The starting design was a 126-residue nanobody directed at small ribosomal subunit protein eS24 from a Micrarchaeota archaeon. All structures and binding outcomes described here came from computation, and none was measured experimentally.

Target sequence: MEFKIIEKKENALLERTEVKAEISFSAATPSTKEMRDTIVQKLGCNPDLMVISKAEPRFGQKAMTVRAHIYKAPEQLKRVEEAHVLKSNGVGQQAPKEEAPAEEKKE

Starting nanobody: QVQLVESGGGPVEAGGSLRLSCAASGRIPENGPVAWFRQAPGKEREFLSVLNNIDDFVSIADSVKGRFTMSRDPAKITVYLQMNGLKPEDTAVYYCAARWDSNIDEIDDEAGYDDWGQGTQVTVSS

Here is the predicted structure of the unmutated complex.
């Protein structure tokens, strides 16, 4: 499976890097997990800070155009990304609110 | 400009272990990714691992996953490559390389790295 960055943009307002890439394959269409693993391998990013926000097949080709968002902190990822994107990527799964802050609020 | 200096190479028997070190000489560099590459005789330079200086995430190439690990000194002066289960095909010159910005980019592209060490030889005998 081949990977190529098409566009890369820093989004300072959302504190994330936005990447448009092409993933080319020779056999079956890759799963979301396979596409995520490829992006992590190629970019060296933390998989818990990265989501694929959009993946579209290229007409007539064994290739996917993917858009990924890479954050600097998990709290920003959870705050900005839509719930269905977090769920499809298996990241940022949120525990019920308040489980941790009860003790740490005193900082 | 900062010079990177690799050390810890040398001869080792197959199945053995080595730990390579990469240190900056001169001013402390900016926080950017640091990577290990190697080049065996007659082959192209091969990406091995990178440490992300933002959250210390380590990415390791599939060819050495499970045998090699990468880490950093808590003072962020030195990075290490721990190599276990060494094989004769691991014989190569090992390089560290650094990017002095934190931008996301392809980690296995040699052209993306701003500074390189001179390399340290690892020779694995059978």
């Amino acid at each position: 499976m081949e990977f190529k960055i098409i566009e890369k943009k820093e989004n300072a307002l959302l504190e994330r890097t936005e990447v448009k890439a092409e993933i080319s394959f020779s056999a079956a269409t890759p799963s979301t997990k396979e596409m995520r693993d490829t992006i992590v391998q190629k970019l060296g990013c933390n998989p818990d800070l990265m989501v694929i926000s959009k993946a579209e097949p290229r007409f007539g080709q064994k290739a996917m155009t993917v858009r990924a968002h890479i954050y600097k902190a998990p709290e920003q990822l959870k705050r900005v990304e839509e719930a269905h994107v977090l769920k499809s990527n298996g990241v940022g799964q949120q525990a019920p609110k308040e489980e941790a802050p009860a003790e740490e609020k005193k900082e | 400009q900062v010079q990177l200096v690799e050390s810890g190479g040398g001869p080792v028997e197959a199945g053995g272990s080595l730990r390579l070190s990469c240190a900056a000489s001169g001013r402390i560099p900016e926080n950017g990714p640091v990577a290990w590459f190697r080049q065996a005789p007659g082959k192209e330079r091969e990406f091995l691992s990178v440490l992300n200086n933002i959250d210390d995430f380590v990415s390791i190439a599939d060819s050495v996953k499970g045998r090699f690990t990468m880490s950093r000194d808590p003072a962020k002066i030195t990075v290490y490559l721990q190599m276990n289960g060494l094989k004769p095909e691991d014989t190569a010159v090992y390089y560290c390389a650094a990017r002095w910005d934190s931008n996301i980019d392809e980690i296995d592209d040699e052209a993306g790295y701003d500074d390189w060490g001179q390399g340290t030889q690892v020779t694995v005998s059978s």

Residues are numbered sequentially along each chain, without an antibody numbering scheme. The nanobody sat on the target through two loops. In CDR2, F57 lay against target V40 and the loop from G44 to P47, while D55 hydrogen-bonded to N46. In CDR3, I104 rested against target T17, L43 and I70, its backbone hydrogen-bonded to K8, and E106 bonded to the backbone of I5. Binder I107 lay along target K42, L43 and G44, making a backbone-to-backbone hydrogen bond with K42. Binder D105 and D108 formed salt bridges with target K8 and K42, respectively.

Each step edited the best design so far, called the reference, and was compared with it. All edits were to the nanobody.

## Step 1: F57S and E106D

F57S with E106D was disfavored by the calculation. The variant could not be placed reliably, so its contacts were unknown. Serine gave up the ring that had covered target V40 and G44 to P47, and aspartate shortened the side chain reaching I5. Either change could have been responsible.

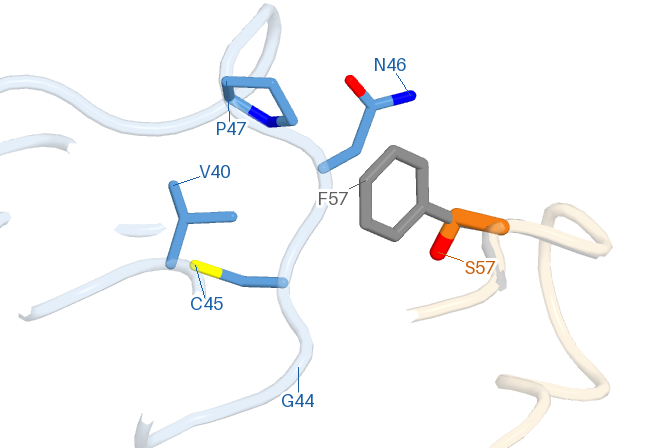
F57S laid onto the reference pose near target V40 and G44 to P47, with the old side chain gray, the new one orange and target residues blue, as in all close-ups. Each close-up shows one of several predicted models, with close polar atoms joined by dashes; some don't hold up in repeat predictions, and the text doesn't count them.

## Step 2: D55N and F57K

Predicted binding was weaker with D55N and F57K, and no dependable pose emerged. Asparagine could in principle have kept the hydrogen bond to target N46. Lysine, flexible and charged, seemed a poorer substitute for a flat ring against V40 and P47, although the edits were not separated.

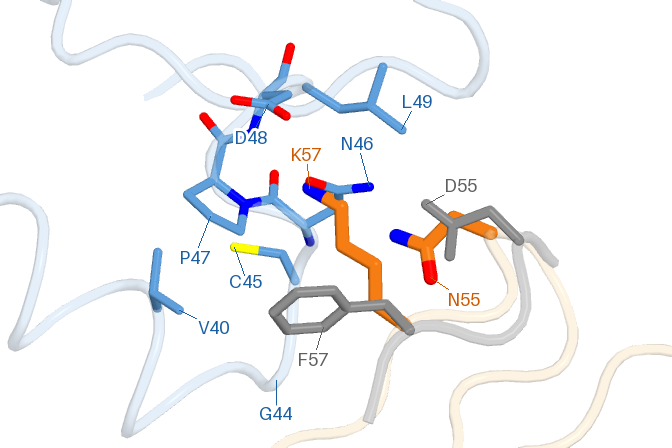
D55N and F57K on the reference pose, near target V40 and G44 to L49.

## Step 3: F57N and D105W

The pair F57N and D105W underperformed in silico, leaving the binding mode uncertain. Small, polar asparagine offered less surface to the target loop, while tryptophan could not form the salt bridge to target K8. Both binder loops changed, so neither could be singled out.

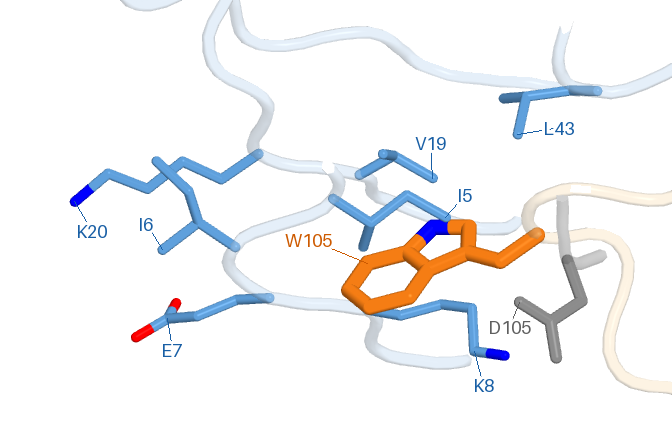
D105W on the reference pose, near target I5, K8, V19 and L43.

## Step 4: N52S and D105L

N52S with D105L came out behind in the prediction, without a trustworthy pose. N52, in CDR2, had only grazed target G44, whereas D105 had paired with K8. Losing that charge pair may have mattered in this setting, but the shorter side chain at 52 could also have contributed.

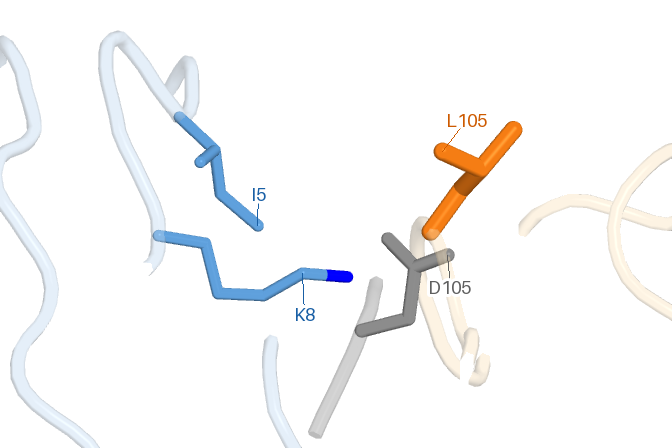
D105L on the reference pose, beside target I5 and K8.

## Step 5: D55G and I104L

Together, D55G and I104L were expected to hurt binding. No reliable complex was obtained. Glycine removed the side chain that bonded to target N46. Leucine stayed nonpolar but branched farther from the backbone than isoleucine, which may have fitted less well against target T17, L43 and I70.

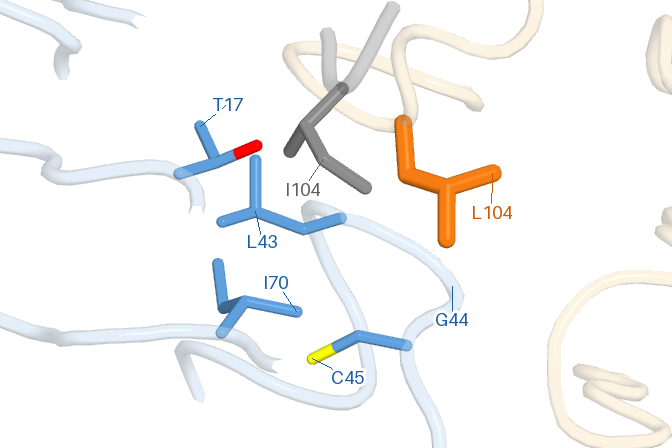
I104L on the reference pose, near target T17, L43 and I70.

## Step 6: D105E and E106L

D105E with E106L was favored by the calculation and became the reference. The longer glutamate preserved the salt bridge to target K8. Leucine gave up the hydrogen bond to the backbone of I5 but lay against both I5 and F3. These nonpolar strand residues plausibly suited a hydrocarbon neighbor better than an acid, though the gain belonged to the pair.

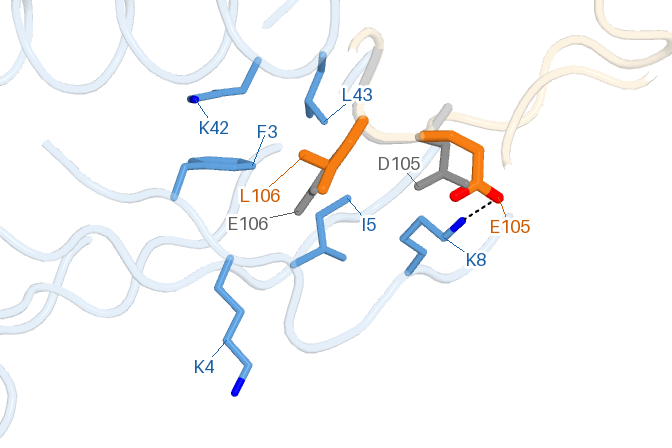
D105E and E106L, with target F3, I5, K8, K42 and L43.

## Step 7: E105F

With E105F alone, predicted binding was much weaker, and the nanobody's position became uncertain. The ring could not replace the salt bridge between glutamate and target K8. In this particular reference, the remaining contacts apparently did not make up for the exchange.

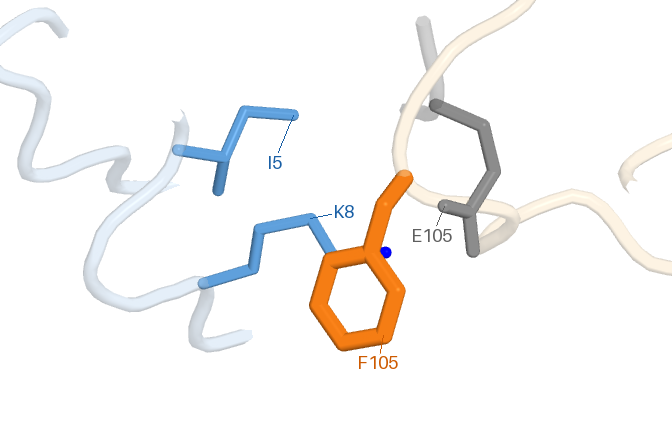
E105F on the reference pose, beside target I5 and K8.

## Step 8: D55Q and F57L

The combination of D55Q and F57L fell far behind in the prediction and yielded no credible pose. Glutamine lengthened and neutralized the partner of target N46. Leucine kept position 57 hydrophobic but lacked the ring that had met V40, C45, N46 and P47. Shape may therefore have mattered at one or both positions.

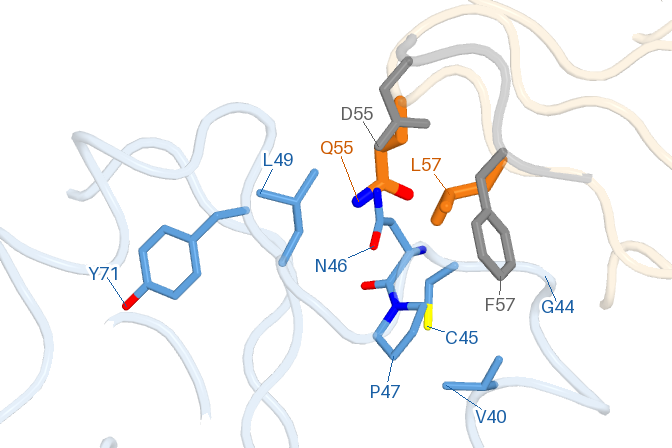
D55Q and F57L on the reference pose, near target V40 and G44 to P47.

## Step 9: I54G and S59G

I54G and S59G, both in CDR2, were strongly disfavored by the calculation. The variant's placement was unresolved. I54 had leaned on target K72, and S59 had only brushed V40 and G44. Beyond removing those contacts, two glycines may have loosened the loop presenting D55 and F57.

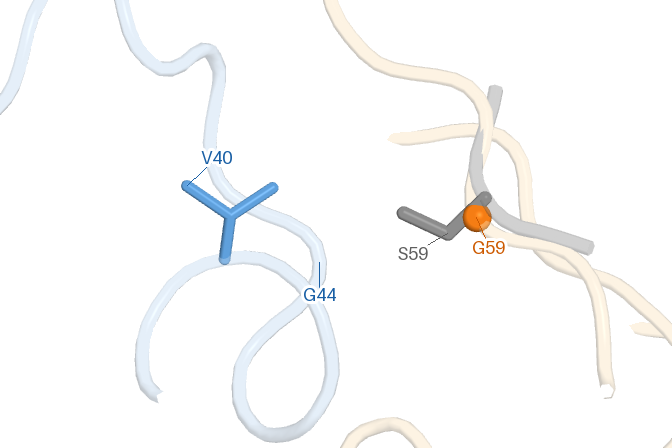
S59G on the reference pose, near target V40 and G44.

## Step 10: I104V and I107V

The double edit I104V and I107V outperformed the reference in silico and was carried forward. Each valine was one carbon smaller but kept the branch next to the backbone. V104 retained its backbone bond to target K8 and its contacts with T17, L43 and I70. V107 kept its backbone bond to K42 and stayed against K42 and L43, but no longer reached G44. Binder D62 also lost a hydrogen bond to target Q41. With contacts only kept or lost, the improvement had no evident explanation.

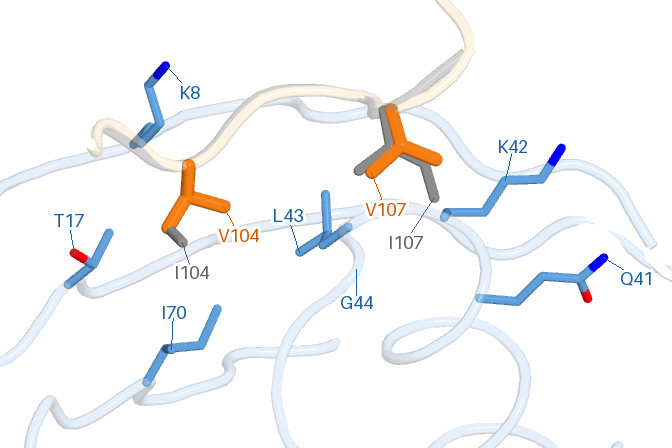
I104V and I107V, with target K8, T17, Q41 to G44 and I70.

## Step 11: S102N

S102N left predicted binding essentially unchanged and was not kept. This CDR3 serine had made only a glancing contact with target K72, and asparagine found no consistent partner. The position seemed peripheral to the interface.

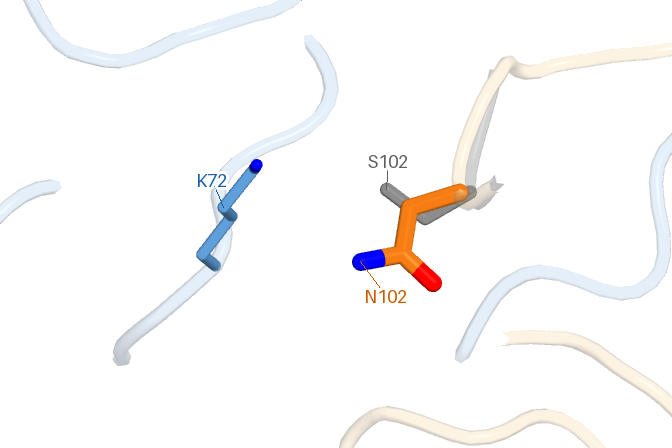
S102N, with target K72.

## Step 12: E105R and L106D

E105R with L106D came out behind in the prediction, and the pose shifted. Arginine, now sharing the charge of target K8, lost that salt bridge and only skimmed Q41 and K42. Aspartate abandoned F3 and I5 for a salt bridge with K42.

Binder N52 gained contact with target G44, and I54 with T17 and L43. However, the hydrogen bonds from binder D55 to N46 and from V104 to K8 disappeared, as did the contact between F57 and V40. The new contacts apparently did not compensate for the old arrangement.

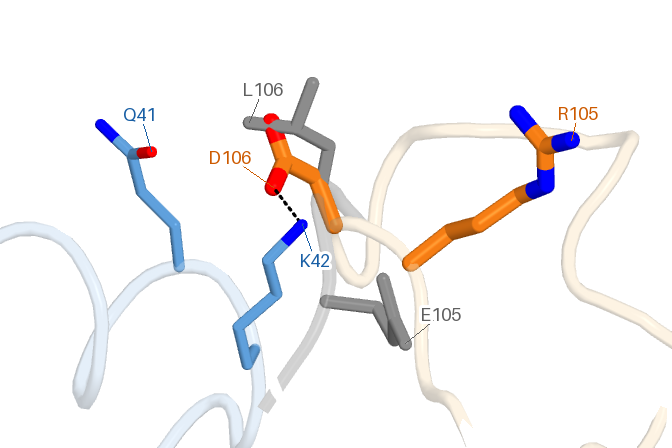
E105R and L106D near target Q41 and K42, with the old binder laid onto the new pose.

## Step 13: V107F and D108L

V107F with D108L was expected to hurt binding greatly, and the complex could not be modelled with confidence. A phenyl ring may have crowded the end of the target helix, where V107 had met K42 and L43. D108 only grazed K42 in this reference, but leucine removed any chance of charge pairing.

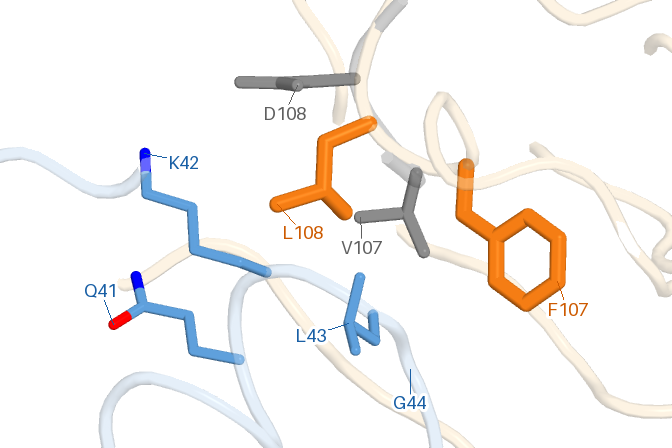
V107F and D108L on the reference pose, beside target Q41 to G44.

## Step 14: V107I and D108G

Predicted binding was far weaker with V107I and D108G, and no convincing pose was found. Isoleucine had already sat against target K42 and L43 in earlier designs, so suspicion fell mainly on glycine. It removed the negative charge near K42 and may have made CDR3 more flexible, but was not tested alone.

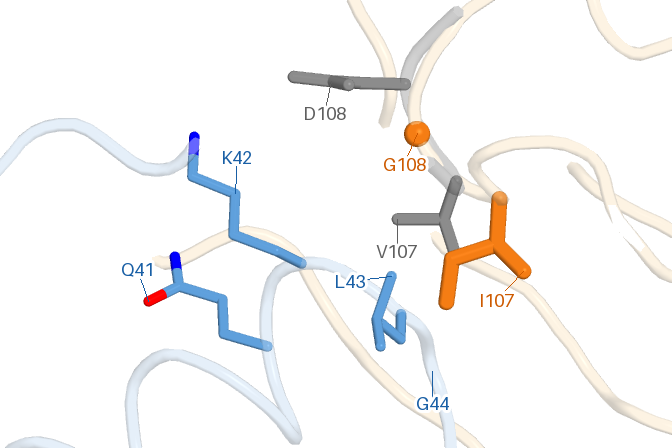
V107I and D108G on the reference pose, beside target Q41 to G44.

## Step 15: F57W and L106I

F57W with L106I came out ahead in the prediction and became the reference. Tryptophan lost contact with target V40 but still covered C45, N46 and P47, and added a hydrogen bond to the backbone of C45. Its ring NH offered a donor that phenylalanine lacked, a plausible advantage against a loop with accessible backbone. Isoleucine kept the contacts with F3 and I5, and binder V107 now reached G44. The two edits shared the credit.

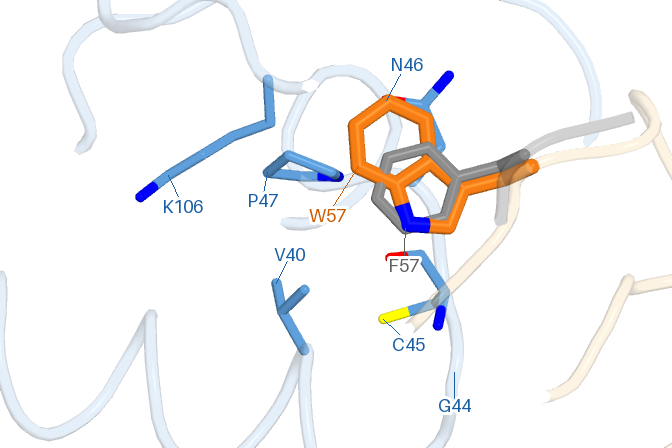
F57W, with target V40 and G44 to P47.

## Step 16: N103D

The single edit N103D underperformed by a wide margin in silico and left the pose in doubt. N103, in CDR3, had scarcely contacted target K8, so the contacts did not explain the drop. An acid near lysine might have seemed attractive, but another negative charge could have disturbed an already acidic loop.

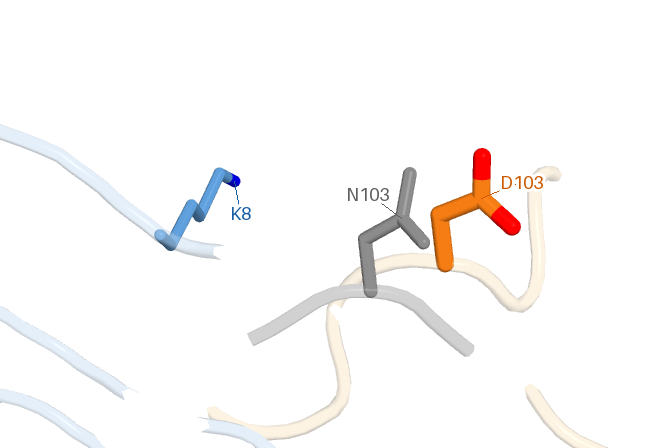
N103D on the reference pose, beside target K8.

## Step 17: N52R and D108Y

The calculation strongly disfavored N52R with D108Y and gave no reliable placement. In this reference, N52 hydrogen-bonded to the backbone of target G44, and D108 formed a salt bridge with K42. Arginine was probably too long to reproduce the first interaction, and tyrosine lacked the charge for the second.

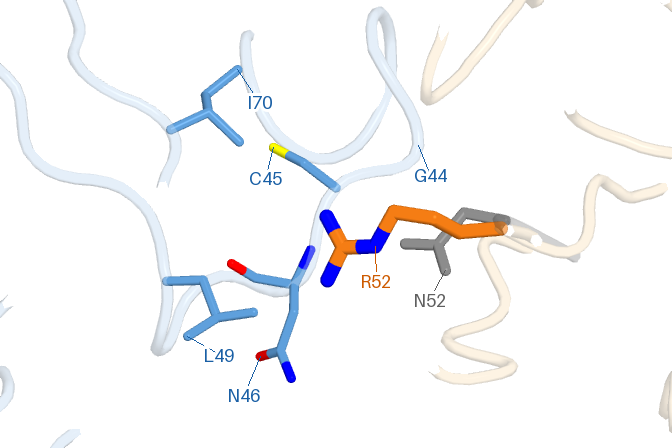
N52R on the reference pose, near target G44, C45, N46, L49 and I70.

## Step 18: E105F

E105F, now made on a different reference, was favored by the calculation and kept. The salt bridge to target K8 vanished, and the ring only lightly touched I5, K42 and L43. Binder V104 exchanged its contact with I70 for one with V19, while binder R99 came close to the like-charged K8. These changes did not clearly account for the gain.

The same edit had been strongly disfavored in step 7, before the design acquired W57, V104, I106 and V107. Its effect thus depended on the surrounding residues, perhaps because they now held the complex without the salt bridge.

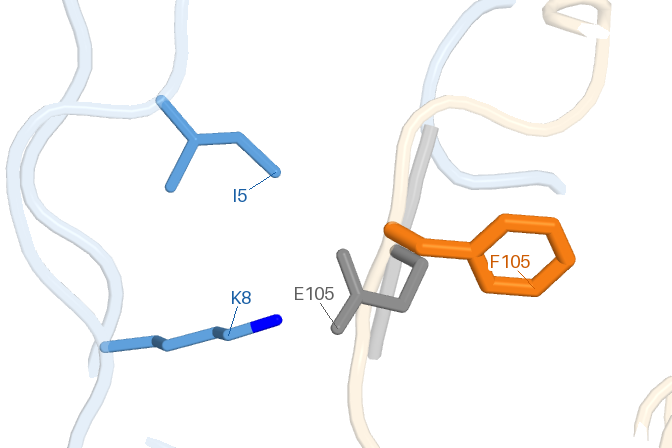
E105F, with target I5 and K8.

## The resulting design and the target's preferences

The design from step 18 was the best overall, with a confidently modelled interface and much stronger predicted binding than the start. Its net edits were F57W, I104V, D105F, E106I and I107V.

Final nanobody: QVQLVESGGGPVEAGGSLRLSCAASGRIPENGPVAWFRQAPGKEREFLSVLNNIDDWVSIADSVKGRFTMSRDPAKITVYLQMNGLKPEDTAVYYCAARWDSNVFIVDDEAGYDDWGQGTQVTVSS

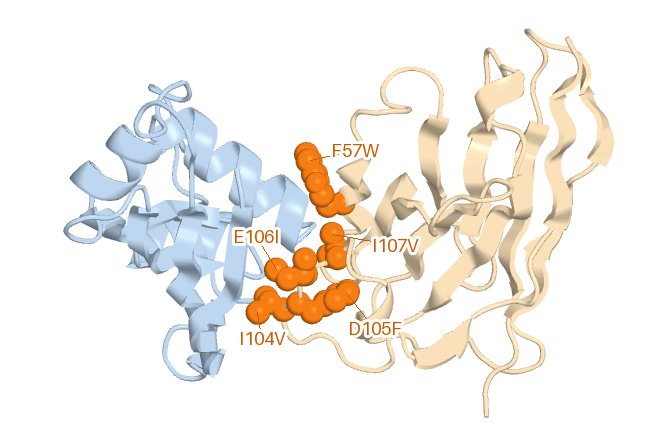
The whole final complex, with the target pale blue, the binder pale orange and side chains differing from the start as orange spheres.

In CDR3, the predictions favored compact, branched, nonpolar side chains: V104 against target K8, T17 and V19, I106 against F3, I5 and K42, and V107 along K42 to G44. The backbones of V104 and V107 hydrogen-bonded to K8 and K42, and an acid at 108 paired with K42. Position 105 suited glutamate early on, and phenylalanine only after other edits had accumulated.

In CDR2, they favored a large aromatic at 57 over target C45 to P47, with tryptophan also bonding to the backbone. Short polar side chains at 52 and 55 served G44 and N46, and I54 rested on K72.

The predictions argued against aspartate at 103. On the less certain evidence of paired edits, they also argued against nonaromatic residues at 57, glycines in CDR2, arginine at 52 or 105, aspartate at 106, a bulky ring at 107, and replacing D55 or D108.